The target is a histidine triad (HIT) family protein.

Target sequence: MSSDAHETGTTPGDGGAPASETTSDTTSDCVFCAIADGRIPAQVVAESERSVAFEDRTPAAPVHVLVIPRRHAATVAELAEASTDDLADLFAVIPEVARAKGITDYRLMVNSGASVGQTVFHAHVHVLGGADFTEASMTPQA

Starting minibinder: QYRSFSEKYVRQLLKMYGLSDKEIDDILKNAKMVDGKYTVKDLRKHLKAYGYSDKEIDEMFGNN

Predicted complex (target, then binder):
């Protein structure tokens, strides 16, 4: 009996299978992990093998969708270091979000760090649309 | 029920449902924390006093 090829070796952490890279309670202590796992409800608008997109419950625009990796990483930068495929997929899902929400133009926003408004430390991209955005909306409030 | 969640998780969940930090502080100031966590049973009492129904609370936590 030939032991598995490389593909059937259930070696944790192998080749971009990173569930074990978070060291403590992060997935059980993360509402976005709970959404990605289907443990709590969300209005899912698109998803892939690597990503889930769901509506923000307190939208900042007529279209406000959050796109998250299924992998837990605190920031987009950490996601990129853990898996370039997961990072690429995160953005590749966005055209499907736009189609599902009936928009062609949108703004993408990623908050990385508490001082710039990140409150859930699970990487996520805001997809904002259905409204006019101007350069003025990029200026911090005084 | 007796499922329990960290303060961090509870704050993120309530914020996702549109509560401000001040509103969350008001709800949690009277809630019991055991071993650094809140039980859904105790949180339900305080969320109901704040105005949520049992149905809304069940949906919020994904089960009870």
């Amino acid at each position: 009996m030939s032991s598995d090829a490389h593909e059937t070796g259930t070696t944790p952490g192998d080749g971009g299978a990173p569930a074990s890279e978070t060291t403590s309670d992060t997935t059980s202590d993360c509402v976005f992990c709970a959404i990605a796992d289907g443990r709590i409800p969300a209005q899912v608008v698109a998803e892939s093998e690597r990503s889930v997109a769901f509506e923000d419950r307190t939208p900042a625009a007529p279209v406000h969708v959050l796109v998250i990796p299924r992998r837990h990483a605190a920031t987009v930068a950490e996601l990129a270091e853990a898996s370039t495929d997961d990072l690429a997929d995160l953005f590749a899902v966005i055209p499907e979000v736009a189609r599902a929400k009936g928009i062609t133009d949108y703004r993408l926003m990623v908050n990385s760090g508490a001082s710039v408004g990140q409150t859930v430390f699970h990487a996520h991209v805001h997809v904002l649309g259905g409204a006019d955005f101007t350069e003025a909306s990029m200026t911090p409030q005084a | 029920q007796y499922r329990s969640f960290s303060e961090k998780y509870v704050r993120q969940l309530l914020k996702m449902y549109g509560l401000s930090d001040k509103e969350i502080d008001d709800i949690l100031k009277n809630a019991k924390m055991v071993d650094g966590k809140y039980t859904v049973k105790d949180l339900r009492k305080h969320l109901k006093a704040y105005g949520y129904s049992d149905k809304e609370i069940d949906e919020m936590f994904g089960n009870n």

All structures and outcomes here are computed rather than measured, with each effect inferred by comparing predicted interfaces.

## Step 1: Positions 17, 18, 59 and 61

The starting design is the first parent, the best design so far. It receives Y to F at position 17, G to Y at 18, E to W at 59 and F to L at 61, and by the model becomes far less likely to bind.

In the parent, Y17 in helix 1 rests against target R57 and hydrogen-bonds to it. Binder G18, E59 and F61 graze target T58, P41 and I40, respectively. The variant cannot be placed reliably on the target. Large rings at 18 and 59 may crowd the interface, but no single edit can be blamed.

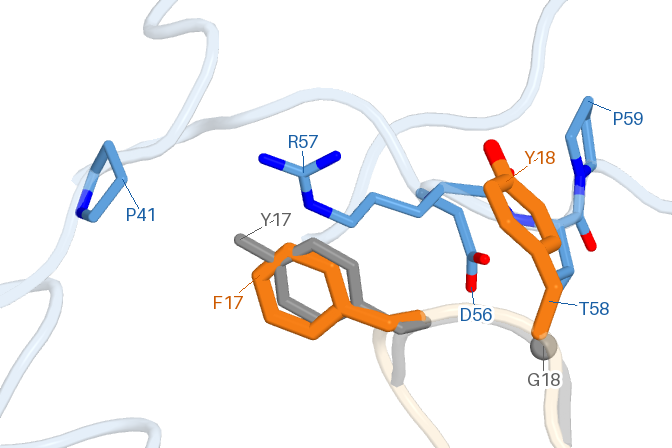
G to Y at 18 and Y to F at 17, overlaid on the parent's pose near target R57 and T58, with old side chains gray, new ones orange and target residues blue. Only one of the repeated predictions is pictured each time, with dashes for its possible hydrogen bonds; a bond that most other predictions lack is treated as absent in the text.

## Step 2: Position 6

S to N at position 6 makes binding far less likely in the model. The binder's S6, in the loop before helix 1, hydrogen-bonds to target D29, whereas the variant has no dependable placement. Asparagine can also donate hydrogen bonds, so the site probably depends on serine's short reach and geometry.

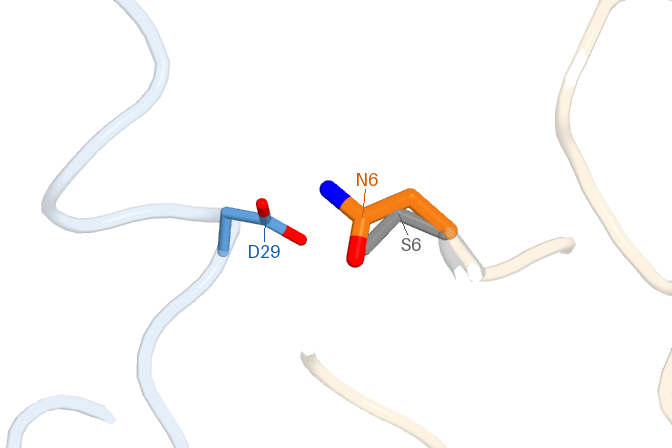
S to N at 6, overlaid on the parent's pose beside target D29.

## Step 3: Position 46

With H to Q at position 46, the model finds the design more likely to bind, and it becomes the parent. Neither side chain, in helix 3, keeps a steady contact with the target, so the contacts do not explain the gain.

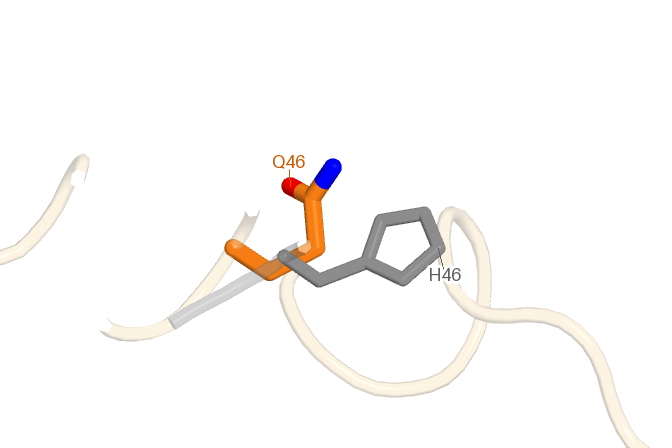
H to Q at 46, with no target residue close enough to draw.

## Step 4: Position 9

Y to L at position 9 raises the predicted likelihood of binding and is carried forward.

From helix 1, tyrosine lies against target D29, C30 and V31. Leucine keeps these contacts and adds target I40. Binder F5 and L13 also settle against I40, and binder M16 against V31, although binder K8 loses a salt bridge to D29. The smaller nonpolar side chain seems to let its neighbours close around the target's hydrophobic patch, outweighing the lost charge pair.

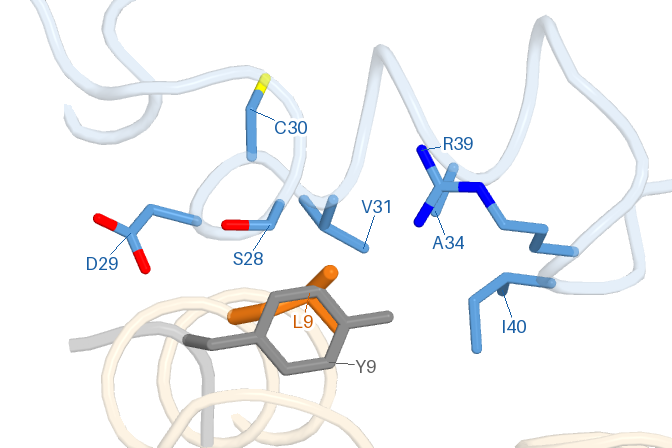
Y to L at 9 among target D29, C30, V31 and I40.

## Step 5: Positions 5, 9, 13 and 58

The edits are F to G at position 5, L to H at 9, L to A at 13 and D to M at 58. Binding is predicted to be far less likely, so the parent stays.

Binder F5, L9 and L13 all meet target I40 in the parent, and both leucines also cover V31, while binder D58 only brushes target P41. The variant has no reliable bound arrangement. Stripping away so much hydrophobic surface is a plausible cause, though the edits cannot be separated.

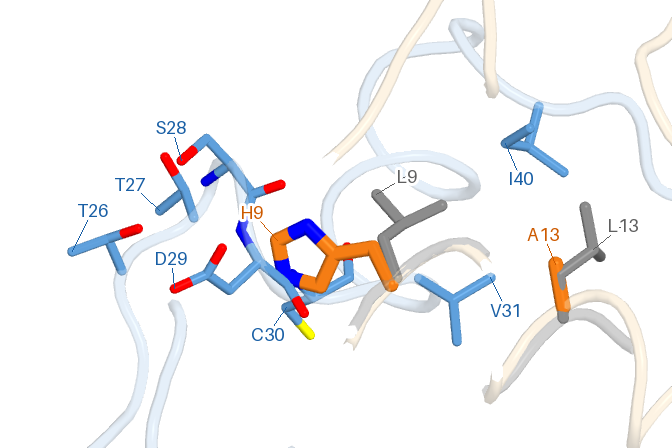
L to H at 9 and L to A at 13, overlaid on the parent's pose near target C30, V31 and I40.

## Step 6: Position 64

N to Q at position 64 leaves the modelled chance of binding about the same and is not kept. This is the binder's last residue, and neither amide holds a contact with the target.

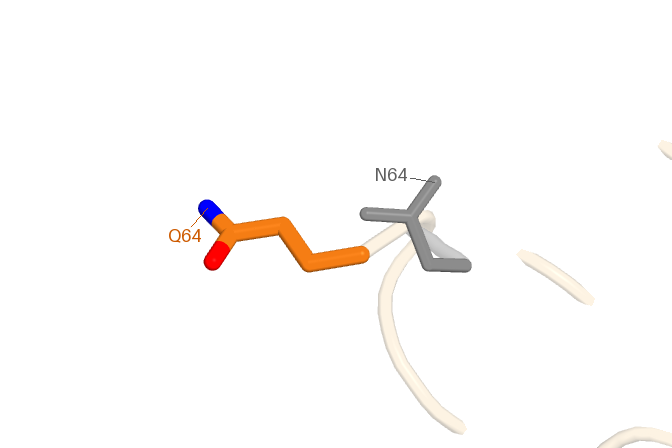
N to Q at 64, with no target residue within drawing range.

## Step 7: Positions 14, 15, 21 and 25

This step combines L to Y at position 14, K to R at 15, D to K at 21 and D to N at 25. The model rates the result more likely to bind, and all four edits enter the parent.

Binder R15 now skims target T119, while 14 in helix 1 and 21 and 25 in helix 2 still have no steady contact. Binder M16 loses its contact with target R57. These shifts hardly explain the gain. The added net positive charge might suit an acidic target, but that is conjecture.

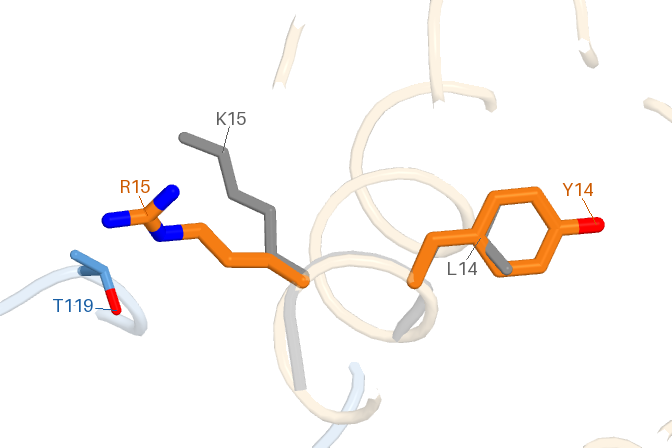
K to R at 15 and L to Y at 14, with target T119.

## Step 8: Position 9

L to Y at position 9 restores the starting residue and leaves the design far less likely to bind, by the model. Leucine stays.

Both side chains touch target D29, C30 and V31, and the losses appear elsewhere. Binder R3 gives up its hydrogen bond to the backbone of target R39, and binder F5 leaves target R39 and I40. As in step 4, the bulky ring appears to hold the binder's opening loop away. An edit's own contacts can look unchanged while its neighbours pay the price.

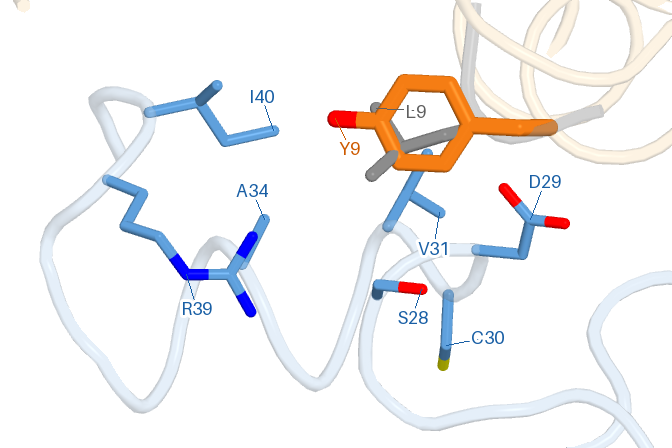
L to Y at 9 beside target D29, C30, V31, R39 and I40.

## Step 9: Position 37

After K to H at position 37, predicted binding is about as likely as before, and the parent stands. Lysine in this binder loop just reaches target S28 and histidine does not, suggesting that the contact matters little.

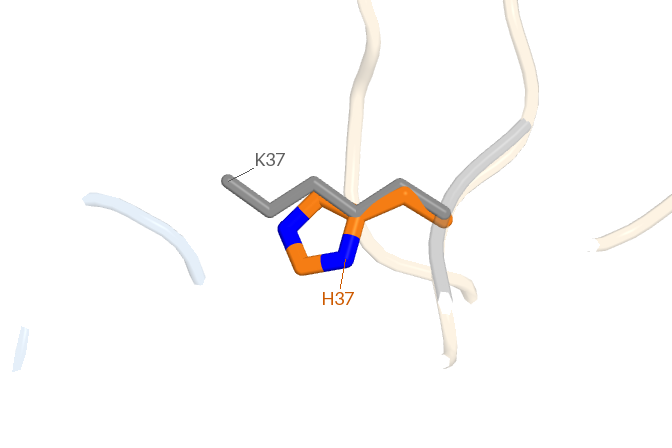
K to H at 37, with the parent overlaid on the new pose and no target residue near enough to draw.

## Step 10: Positions 15, 19, 60 and 62

R to S at position 15, L to F at 19, M to I at 60 and G to V at 62 together make binding far less likely in the model. None is kept.

Binder position 15 loses its light touch on target T119, 19 stays off the interface, and 60 still grazes target I40 and P41. Valine at 62 actually sits more firmly against P41 than glycine does. The contacts do not account for so large a drop, which might instead reflect strain within the binder.

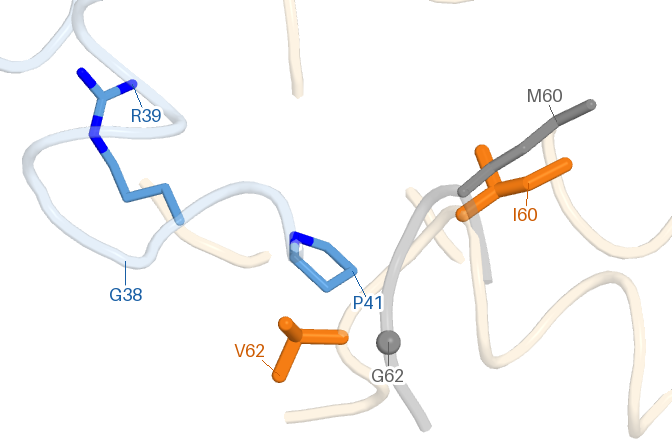
G to V at 62 and M to I at 60 near target G38, R39 and P41.

## Step 11: Position 58

D to N at position 58 makes no clear difference to the predicted chance of binding and is set aside. Either residue, in helix 4, only brushes target P41, so the negative charge here seems dispensable.

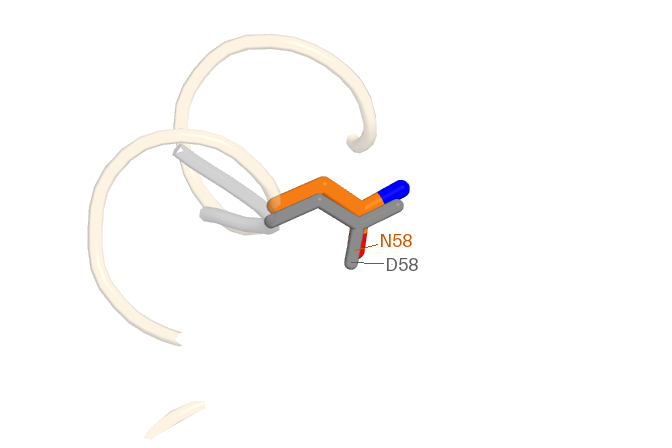
D to N at 58, with no target residue close enough to show.

## Step 12: Positions 8, 9, 17 and 61

The edits are K to R at position 8, L to G at 9, Y to I at 17 and F to I at 61. By the model, this variant is far less likely to bind, and it is dropped.

Each replaced residue sits in the interface: K8 against target D29, L9 against D29, C30 and V31, Y17 against R57, and F61 against I40. Afterward, no trustworthy placement emerges. Glycine both removes a side chain and tends to weaken helices, but its share of the loss is unknown.

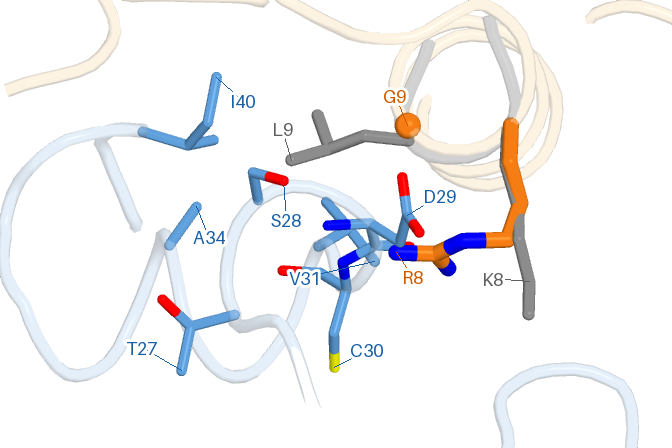
L to G at 9 and K to R at 8, overlaid on the parent's pose near target D29, C30 and V31.

## Step 13: Position 9

L to Q at position 9 sharply lowers the modelled likelihood of binding, so leucine remains.

Glutamine still meets target D29 and C30, reaches S28, and hydrogen-bonds to the backbones of S28 and C30. However, it loses leucine's contact with target V31. Polar groups must shed water to pair up, so the new bonds probably repay less than covering that valine does.

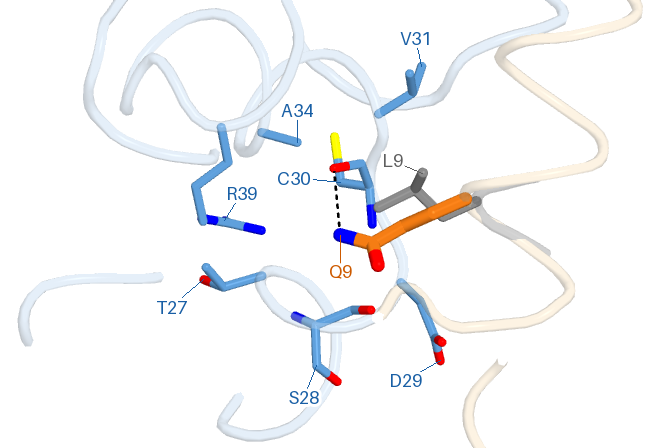
L to Q at 9 beside target S28, D29, C30 and V31.

## Step 14: Position 62

With G to L at position 62, the design is less likely to bind according to the model, and the edit is discarded. Both residues merely skim target P41, and binder L9 even gains contact with target I40, so the contacts leave the loss unexplained. Glycine may allow a backbone turn after helix 4 that larger residues resist.

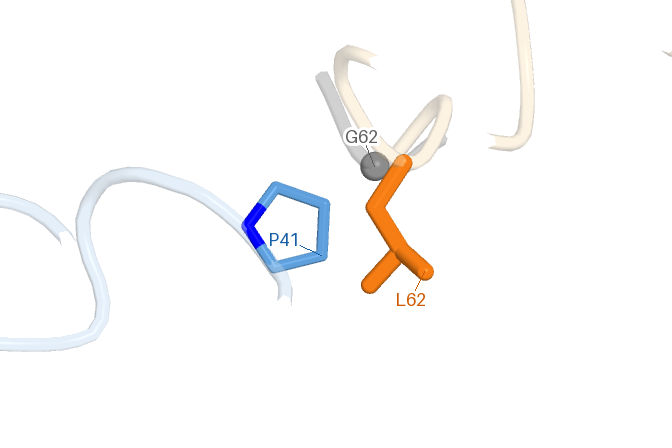
G to L at 62 next to target P41.

## Step 15: Positions 15, 17, 59 and 62

R to P at position 15, Y to E at 17, E to L at 59 and G to N at 62 arrive together. The model makes binding far less likely, leaving the parent in place.

In the parent, Y17 engages target R57, while the other three lightly touch target T119, P41 or R57. The variant's position on the target is uncertain. Proline may disrupt helix 1, and glutamate removes an aromatic face, but neither effect is isolated.

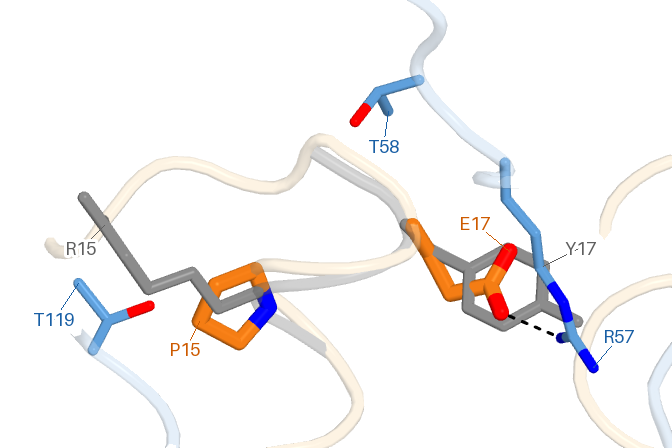
Y to E at 17 and R to P at 15, with target R57, T58 and T119.

## Step 16: Position 17

Y to F at position 17 gives a design about as likely to bind as the parent, by the model, and tyrosine is retained.

Phenylalanine loses the hydrogen bond to target R57 but still lies against it. The ring therefore seems to matter more than the hydroxyl, as fits arginine's tendency to stack on aromatic faces. This also points toward the other edits in step 1, although that parent differs.

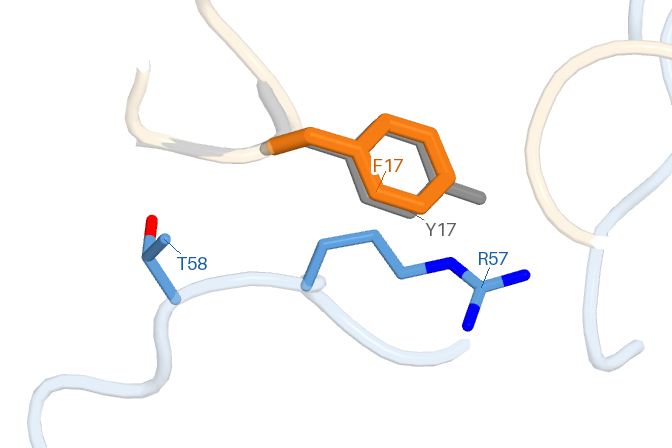
Y to F at 17 beside target R57 and T58.

## Step 17: Positions 6, 8, 17 and 58

S to V at position 6, K to T at 8, Y to S at 17 and D to Y at 58 leave predicted binding far less likely. The parent is unchanged.

In the parent, S6 hydrogen-bonds to target D29 and the backbone of S28, K8 leans on D29, Y17 meets R57, and D58 grazes P41. The model cannot settle on a placement for the variant. Losing serine's hydroxyl at 6 and the ring at 17 fits earlier steps, though any of the edits may contribute.

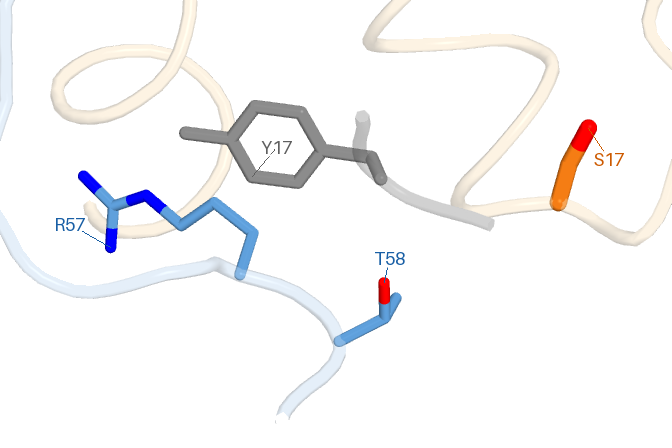
Y to S at 17, overlaid on the parent's pose near target R57 and T58.

## What the predictions favor

The best design is the parent from step 7, which the model finds far more likely to bind than the start. It carries Y to L at position 9, L to Y at 14, K to R at 15, D to K at 21, D to N at 25 and H to Q at 46.

Final sequence: QYRSFSEKLVRQLYRMYGLSKKEINDILKNAKMVDGKYTVKDLRKQLKAYGYSDKEIDEMFGNN

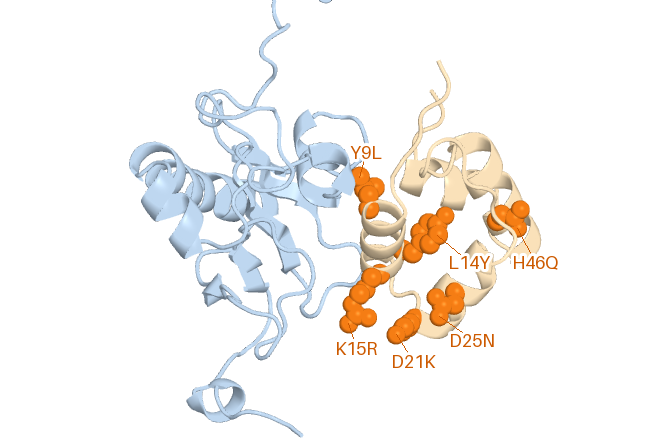
The final complex, with the target pale blue, the binder pale orange and side chains that differ from the start as orange spheres.

The predictions favor a hydrophobic binder face over target V31 and I40. Binder L9, L13 and M16 cover V31, with M16 extending to target F32 and I35, while binder F5, L13 and F61 surround I40. Position 9 has the clearest preference, with leucine well ahead of bulky tyrosine or polar glutamine.

Around this patch, the model favors a small hydroxyl at binder position 6 for target S28 and D29, and accepts either tyrosine or phenylalanine at 17 against target R57. Binder R3 and Q12 hydrogen-bond to the target backbone at R39 and V31, though neither is tested by an edit. Binder positions 37, 58 and 64 tolerate the single edits tried.

The predictions argue against asparagine at 6, tyrosine or glutamine at 9, and leucine in place of glycine at 62. Less certainly, since the evidence comes from combined edits, they also argue against shrinking the hydrophobic face, removing the ring at 17, or putting glycine or proline into helix 1.